Student: The target is a bacterial hemerythrin-like domain-containing protein. Where does the 73-residue minibinder sit?

Target: MKTVHGKPYRHGHGTDEQHKQDQALFSKLLEQHEQLERHTQKIDNGIIATTTSQNSELAKVLQDHVIGMGKRFGMGRAIRSWDPLFAALFEYKDQINMHYEAIENGVQATLTAEDPKLVELIHCHDLTLHGFVDEGFEAGGRESPKPDWLD

Starting binder: QPFYNYYFMDLSDKEYVEFFRELLENYAREHFSEEDRRKLERVYEEIVRNRDNIDYKLLRRFHRLFWAAYERR

Modelled complex:
């Protein structure tokens, strides 16, 4: 990730073949969002969330997409730079722990942070993901909810 | 809605310039009011002037104007 005069870098090398593959997976999930279910459990320092589908092909797409996004988040490959919540998630990425586990028909994600302000980011991010599951592409262009302290 | 996929991609500065141009030329000019189009075009001009290192606040400003106009269409 590059910066200019100490400002966070919001993007890098642009779209490559892996990005195109991830986009195709994401599009399939949003096109068929009505076949997705998401459940969230709040825990002391974050959340445990499951996203599943009874459609086995879509469940596989979900697993592949989440693994890909986890890798890109870890690399600091920012997405949705126009969305304050996502900008903050990438700014604080080294203080947010993400663990993904394949489960029957989907994926389980555990997101945690030690700083309570970052736990609020995690909760807002979860609300955004529920929006994608509930509304598909209609939620894609809307800004995420964000905690009061952000911006 | 053909460009919603760009909202989820790791875009370079050049790709953001192209993406926002497509939104202006392929959607806004056909579907938004003249006032909304002018607001977007002014922000887009600033984005282009800074295309070698676009401030994320400019990206956010364009996006907010676009979605506000989209809600009003």
């Amino acid at each position: 990730m590059k910066t200019v005069h100490g400002k966070p870098y919001r993007h890098g090398h642009g779209t490559d073949e892996q990005h195109k593959q991830d986009q195709a997976l994401f599009s399939k999930l949003l096109e068929q969002h009505e076949q997705l279910e998401r459940h969230t459990q709040k825990i002391d320092n974050g959340i445990i969330a499951t996203t599943t589908s009874q459609n086995s092909e879509l469940a596989k797409v979900l697993q592949d997409h989440v693994i890909g996004m986890g890798k890109r988040f870890g690399m600091g490959r920012a997405i949705r730079s126009w969305d304050p919540l996502f900008a903050a998630l990438f700014e604080y990425k080294d203080q947010i722990n993400m663990h993904y586990e394949a489960i029957e028909n989907g994926v389980q994600a555990t997101l945690t942070a030690e700083d309570p302000k970052l736990v609020e980011l995690i909760h807002c991010h979860d609300l955004t993901l529920h929006g994608f599951v509930d509304e598909g592409f209609e939620a894609g262009g809307r800004e995420s909810p964000k905690p009061d302290w952000l911006d | 809605q053909p460009f919603y996929n760009y909202y989820f991609m790791d875009l370079s500065d050049k790709e953001y310039v192209e993406f926002f141009r497509e939104l202006l030329e392929n959607y806004a000019r056909e579907h938004f009011s003249e006032e909304d189009r002018r607001k977007l075009e002014r922000v887009y001009e600033e984005i282009v002037r800074n295309r070698d290192n676009i401030d994320y606040k400019l990206l956010r400003r364009f996006h907010r104007l676009f979605w506000a106009a989209y809600e009003r269409r």

Tutor: On a surface of helices and loops that includes target Phe26, Arg77, Trp82 and Phe137. All structures and binding effects here are computed estimates, untested by experiment. Each variant is compared with the parent, the best design so far.

Student: Binder Tyr4 rests on target Phe137, Ser12 grazes target Gly12 to Gly14, and Lys14 has no steady partner. Comment on whether Y4E+S12D+K14P favours or disfavours binding.

Tutor: It is predicted to disfavour binding. No reliable pose emerges, so contacts cannot explain why.

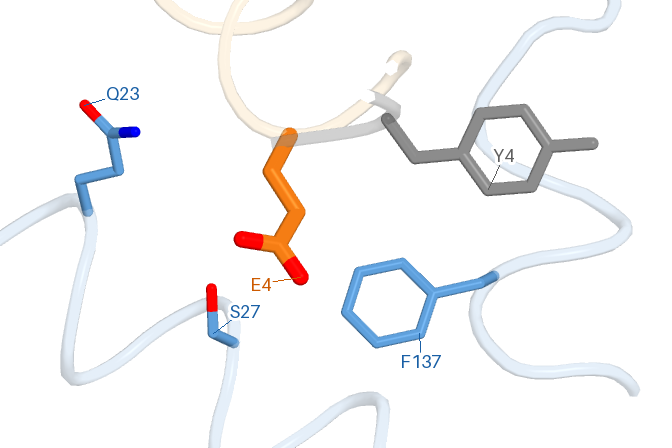
Y4E near target Gln23, Ser27 and Phe137, with the old side chain gray, the new orange and target residues blue. Dashes in these pictures mark polar contacts in a single prediction; the discussion ignores those that don't recur across predictions.

Student: Binder Leu11 brushes target Gly14 and Thr15, and Asp13 lies against target His11. Would you expect L11D+S12D+D13N to loosen the hold?

Tutor: Yes, it is predicted to loosen. The placement is again uncertain, leaving the cause open.

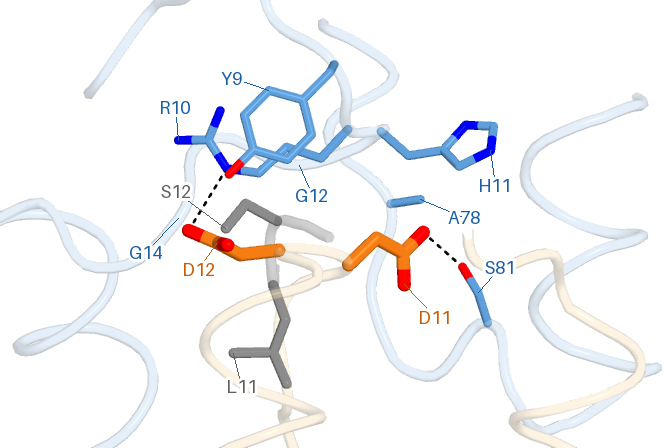
L11D and S12D near target Arg10, Ala78 and Ser81.

Student: Binder Tyr7 contacts target Trp82, Gly140 and Gly141. Is complex formation favoured or disfavoured by Y7L+L11D+K14P?

Tutor: Favoured in the prediction, making this the parent. The pose shifts: Leu7 meets target Phe137 and Gly140, and its backbone hydrogen-bonds to target Arg80. Asp11 hydrogen-bonds to target Ser81, Pro14 stays unengaged, and binder Phe8 moves against target His19, Asp22 and Gln23. A smaller side chain and a new polar anchor may allow better seating, though neither is tested alone.

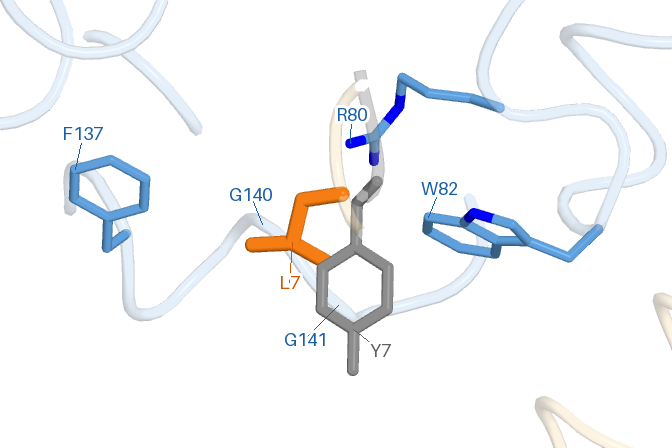
Y7L near target Arg80, Trp82, Phe137 and Gly140.

Student: Binder Tyr4 touches target Phe137, Asn5 hydrogen-bonds to target Gln23, and Tyr6 leans on target Trp82. Comment on Y4P+N5R+Y6H.

Tutor: It strongly disfavours predicted binding. Pro4 and Arg5 keep those partners, but His6 only skims Trp82. Lost aromatic packing, or proline disturbing the first helix, could be responsible.

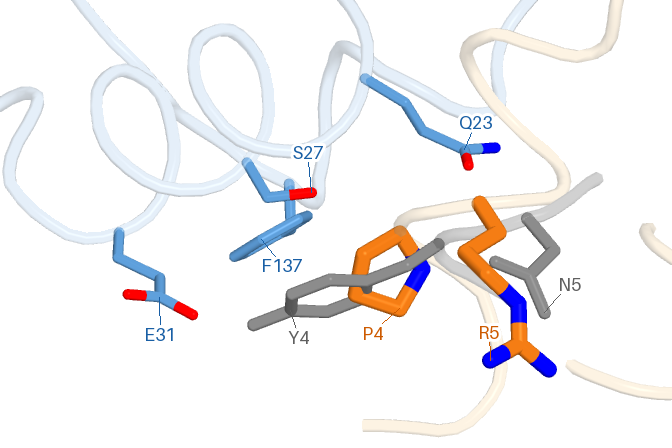
Y4P and N5R near target Gln23, Ser27 and Phe137.

Student: Would you expect Y4E alone, replacing that ring against target Phe137, to loosen the hold?

Tutor: No, the modelled hold tightens, and this becomes the parent. Glu4 keeps Phe137 and hydrogen-bonds to target Ser27, which apparently helps offset repulsion from target Glu31. Its earlier appearance involved different companions and a different parent.

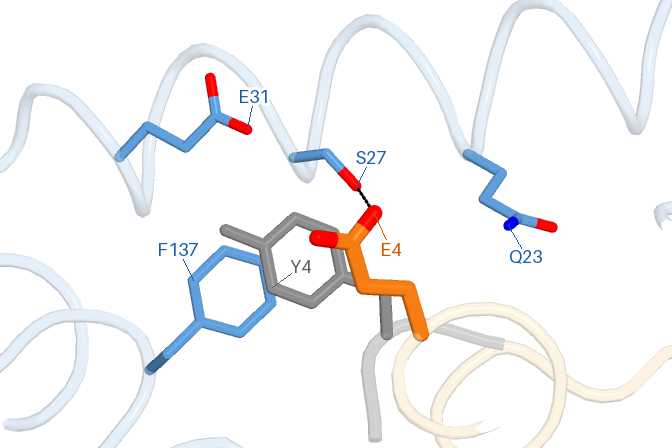
Y4E near target Ser27, Glu31 and Phe137.

Student: Binder Glu18 and Glu22 graze target His13 and Gly12 respectively, while Arg73 pairs with target Glu138. Is complex formation favoured by E18R+E22R+R73L?

Tutor: It is predicted to be strongly disfavoured. None of the replacements keeps a steady contact. The salt bridge is lost, and added positive charge may suit this arginine- and histidine-bearing target loop poorly.

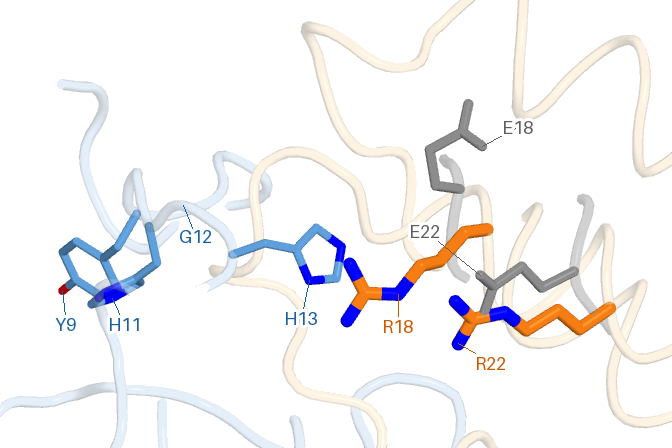
E18R and E22R near target His11, Gly12 and His13.

Student: Binder Asp10 forms a salt bridge with target Arg77, Leu59 brushes target Trp82, and Trp67 covers target Gly141 and Arg142. Comment on D10M+L59T+W67Y.

Tutor: Predicted binding suffers greatly. Tyr67 keeps both partners and Thr59 remains marginal. Met10 touches target His19 and Arg77 but offers no charge or good hydrogen bond, a plausible cost in such polar surroundings.

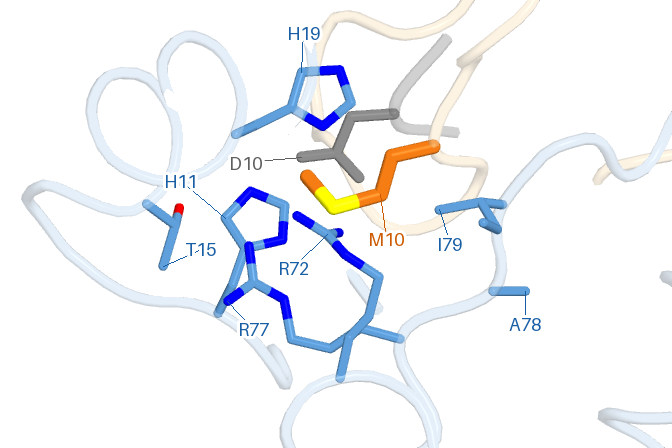
D10M near target His19, Arg72 and Arg77.

Student: Binder Glu4 bonds to target Ser27, while Glu18 and Glu22 skim the target's early loop. Would you expect E4I+E18L+E22K to loosen the hold?

Tutor: Yes, greatly, by prediction. Ile4 nestles against target Gln23, Phe26, Ser27 and Phe137 but cannot make the hydrogen bond, and Leu18 and Lys22 disengage. Extra packing apparently fails to repay the polar losses.

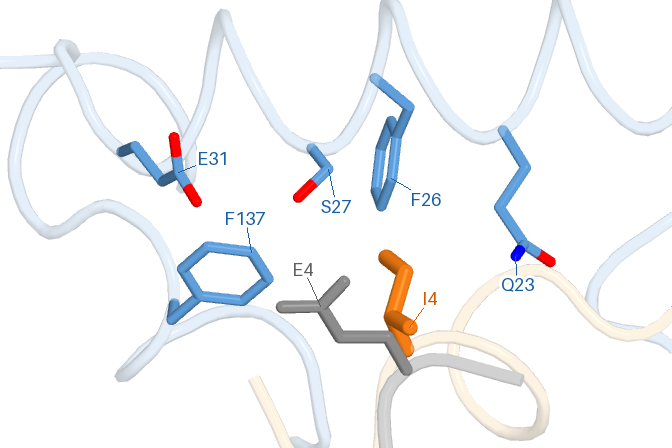
E4I near target Gln23, Phe26, Ser27 and Phe137.

Student: Binder Phe19 lies on target His13, Leu59 grazes target Trp82, and Trp67 spans target Gly141 and Arg142. Is complex formation favoured by F19S+L59Y+W67F?

Tutor: Disfavoured, the prediction says. Tyr59 settles against target Ser81 and Trp82, but Ser19 loses His13 and Phe67 loses Arg142. The smaller side chains probably cannot reach.

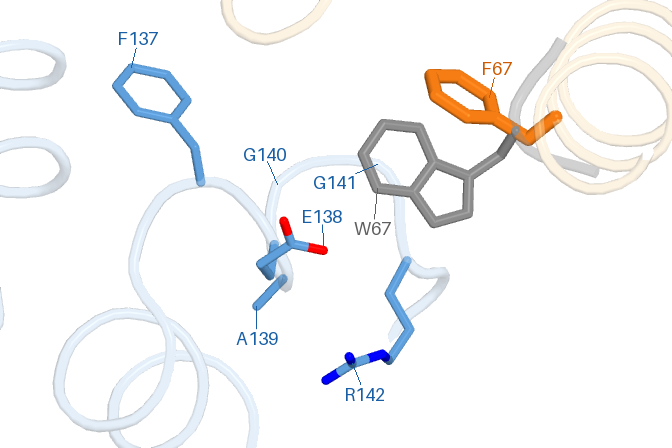
W67F near target Gly140, Gly141 and Arg142.

Student: Binder Asp10 pairs with target Arg77, which Ser12 only brushes, and Glu71 has no steady partner. Comment on D10Q+S12D+E71Q.

Tutor: It favours predicted binding and becomes the parent. Gln10 hydrogen-bonds to target His19, Arg72 and Arg77, Asp12 forms salt bridges with target Arg10 and Arg77, and Gln71 grazes target Glu138. Moving the negative charge along the loop may satisfy this basic patch more fully, though the changes share the credit.

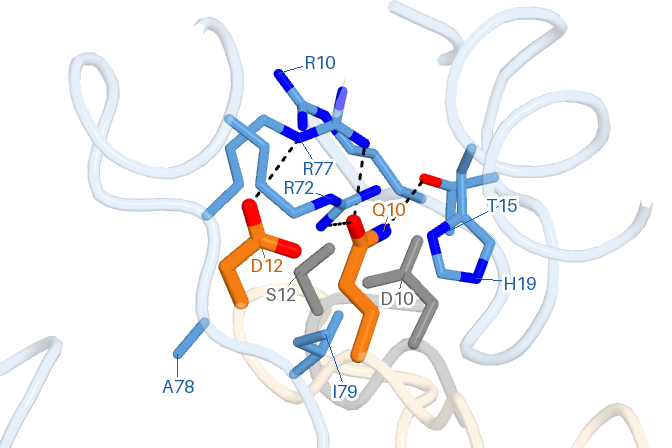
D10Q and S12D near target Arg10, His19, Arg72 and Arg77.

Student: Binder Phe8 fills a pocket including target His19, Phe26, His65, Met69 and Ile79. Glu22 hydrogen-bonds to target His13, and His63 to the target's Gly141 backbone. Would you expect F8L+E22N+H63L to loosen the hold?

Tutor: Yes, the computed hold loosens. Leu8 keeps Phe26 but loses the other pocket residues you name, and both hydrogen bonds disappear. Leucine probably underfills the pocket, although the polar losses could matter too.

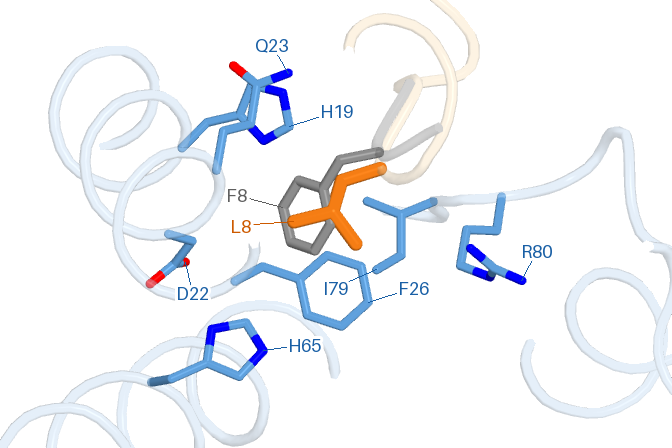
F8L near target His19, Phe26, His65 and Ile79.

Student: Binder Asp13 rests against target Arg10. Is complex formation favoured by D13N?

Tutor: It is disfavoured in the model. Asn13 touches target Tyr9 instead. Since the shapes are similar, the negative charge probably matters, even without a salt bridge.

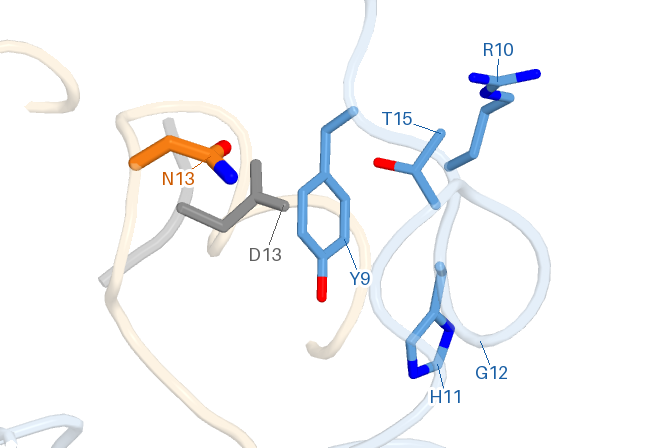
D13N near target Tyr9 and Arg10.

Student: Binder Glu4 bonds to target Ser27, Leu7 contacts target Trp82, Phe137 and Gly140, and Phe19 touches target His13. Comment on E4R+L7E+F19H.

Tutor: It is predicted to disfavour binding strongly. Arg4 gains a salt bridge with target Glu31 but loses Ser27, Glu7 trades Trp82 for target Phe26, and His19 in the binder disengages. Placing a charge among aromatic rings may cost more than the bridge returns.

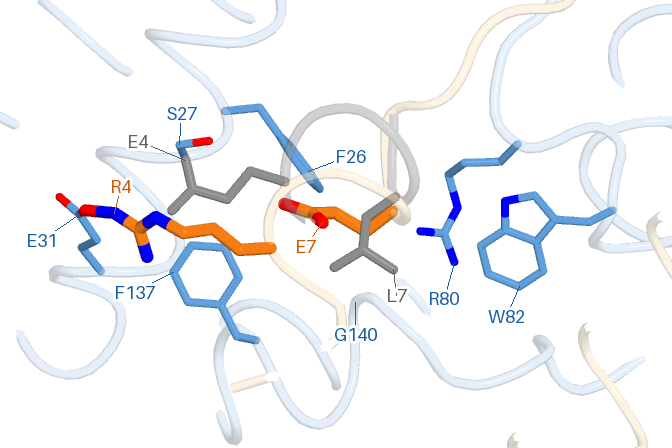
L7E and E4R near target Phe26, Glu31, Trp82 and Phe137.

Student: Binder Met9 touches target Trp82 and pairs backbones with target Arg80, while Gln10 and Asp12 engage the target's arginines. Would you expect M9F+Q10R+D12S to loosen the hold?

Tutor: Yes, a large loss is predicted, with no trustworthy pose. Adding positive charge and removing negative charge beside arginines is a plausible cause, but contacts cannot confirm it.

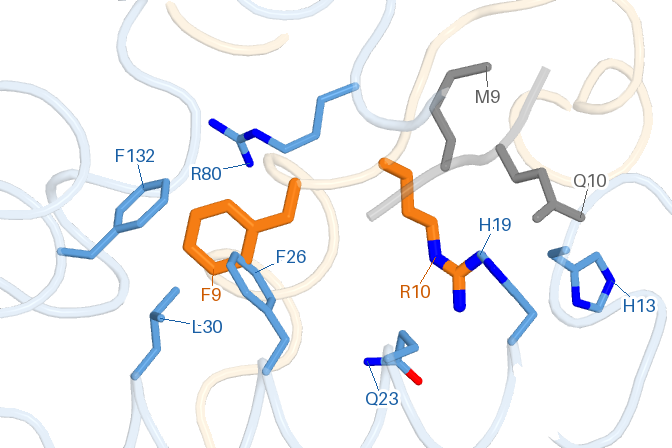
Q10R and M9F, overlaid on the parent's pose, near target His19, Phe26 and Arg80.

Student: Binder Leu7 sits among target Trp82, Phe137 and Gly140, Tyr16 has no steady partner, and Phe19 meets target His13. Is complex formation favoured by L7F+Y16N+F19I?

Tutor: Strongly disfavoured, by prediction. Phe7 keeps its backbone bond to target Arg80 but packs only against target Gly141. Asn16 grazes target Gly14, and Ile19 loses His13. Like the original tyrosine, a ring at position 7 may be too bulky.

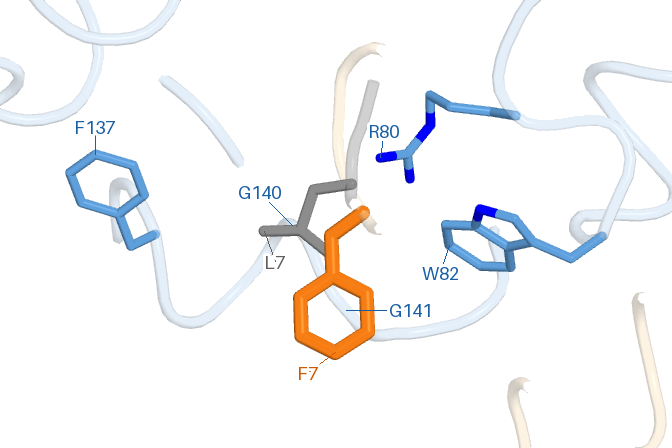
L7F near target Trp82, Phe137 and Gly141.

Student: Binder Phe8 occupies its pocket, Gln10 bonds to the basic patch, and Tyr70 hydrogen-bonds to target Glu138. Comment on F8I+Q10W+Y70P.

Tutor: Predicted binding falls sharply. Ile8 moves toward target Phe137 and Gly140, Trp10 moves onto target Ser81 and Trp82, and Pro70 disengages. The binding loop seems to slip out of register, and proline may also disturb the final helix.

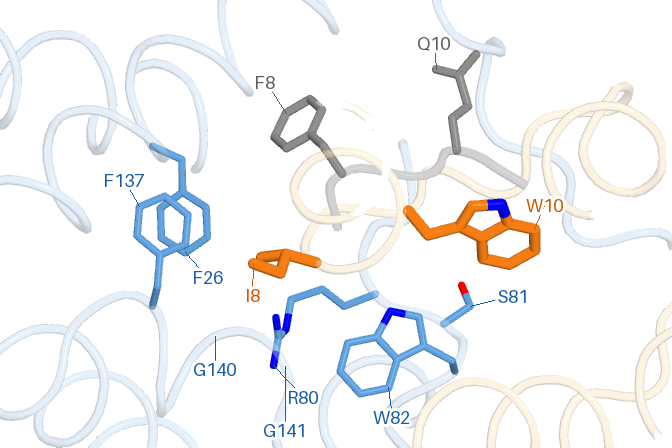
F8I and Q10W near target Phe26, Trp82 and Phe137, with the parent overlaid on the new pose.

Student: Binder Gln10 bonds to target His19, Arg72 and Arg77, Pro14 is unengaged, and Phe19 touches target His13. Would you expect Q10D+P14E+F19I to loosen the hold?

Tutor: Yes, the modelled hold loosens. Asp10 pairs with both arginines, but binder Asp12 loses its Arg77 bridge. Glu14 merely skims the target, and Ile19 loses His13. The aspartates may compete for Arg77.

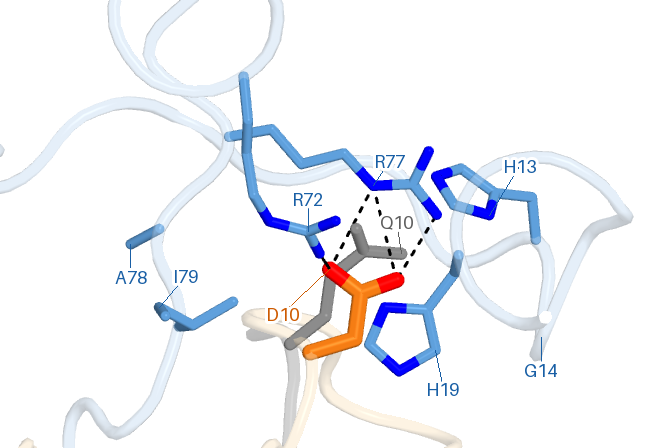
Q10D near target His19, Arg72 and Arg77.

Student: Binder Val17 makes no steady target contact. Is complex formation favoured by V17I?

Tutor: It is predicted to be disfavoured. Ile17 is equally unengaged, yet binder Tyr6 loses a backbone bond to target Trp82, and Asp12 its bridge to target Arg77. The effect seems indirect, and local contacts do not explain it.

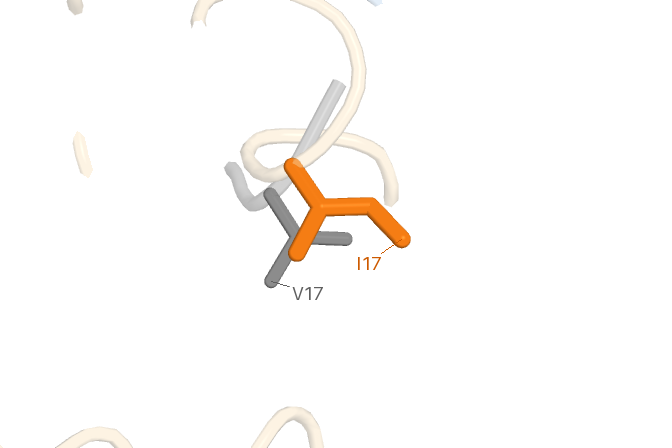
V17I, with no target residue close enough to draw.

Student: Binder Asp13 touches target Arg10, Pro14 has no steady partner, and Phe19 lies on target His13. Comment on D13H+P14E+F19M.

Tutor: It disfavours predicted binding. None of the replacements engages the target steadily. As with D13N, the lost negative charge may contribute, alongside the lost ring contact.

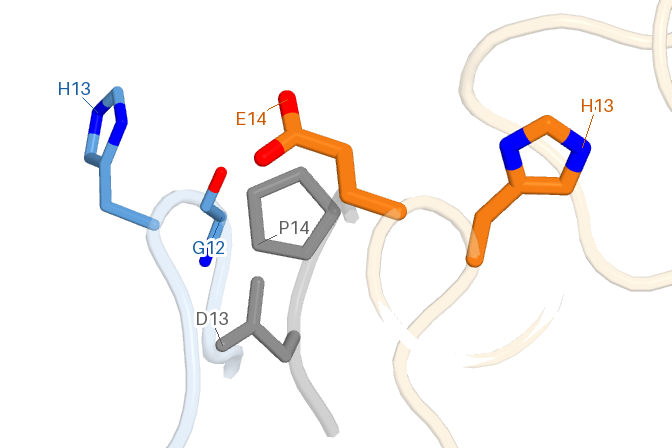
D13H and P14E near target Gly12 and His13, with the parent overlaid on the new pose.

Student: Which design is best overall?

Tutor: The one carrying Y4E+Y7L+D10Q+L11D+S12D+K14P+E71Q. It is predicted to bind far better than the starting design, with a confidently modelled interface.

Final binder: QPFENYLFMQDDDPEYVEFFRELLENYAREHFSEEDRRKLERVYEEIVRNRDNIDYKLLRRFHRLFWAAYQRR

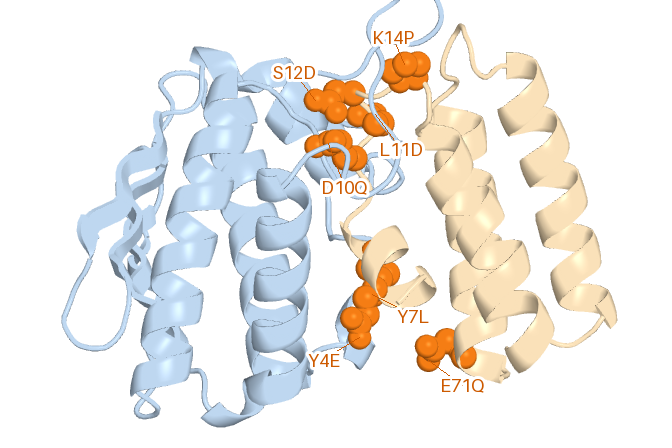
The final complex, with the target pale blue, the binder pale orange and changed side chains as orange spheres.

Student: What does this target want from a binder?

Tutor: The predictions favour an interface centred on the binder's first helix and following loop: Glu4 bonding to target Ser27, a compact hydrophobic Leu7 beside target Trp82 and Phe137, and aromatic Phe8 in the pocket. The loop should be polar and acidic, with Gln10, Asp12 and Asp13 facing the target's arginines and Asp11 bonding to target Ser81. Binder Phe19 and Glu22 against target His13, and His63 and Trp67 against target Gly141, appear to add support.

The predictions argue against rings or charge at position 7, smaller side chains at 8, hydrophobic or positive ones at 10, replacing Phe19, and helical prolines, though these come from combined changes. The isolated changes favour glutamate over tyrosine at 4, and keeping Asp13 and Val17.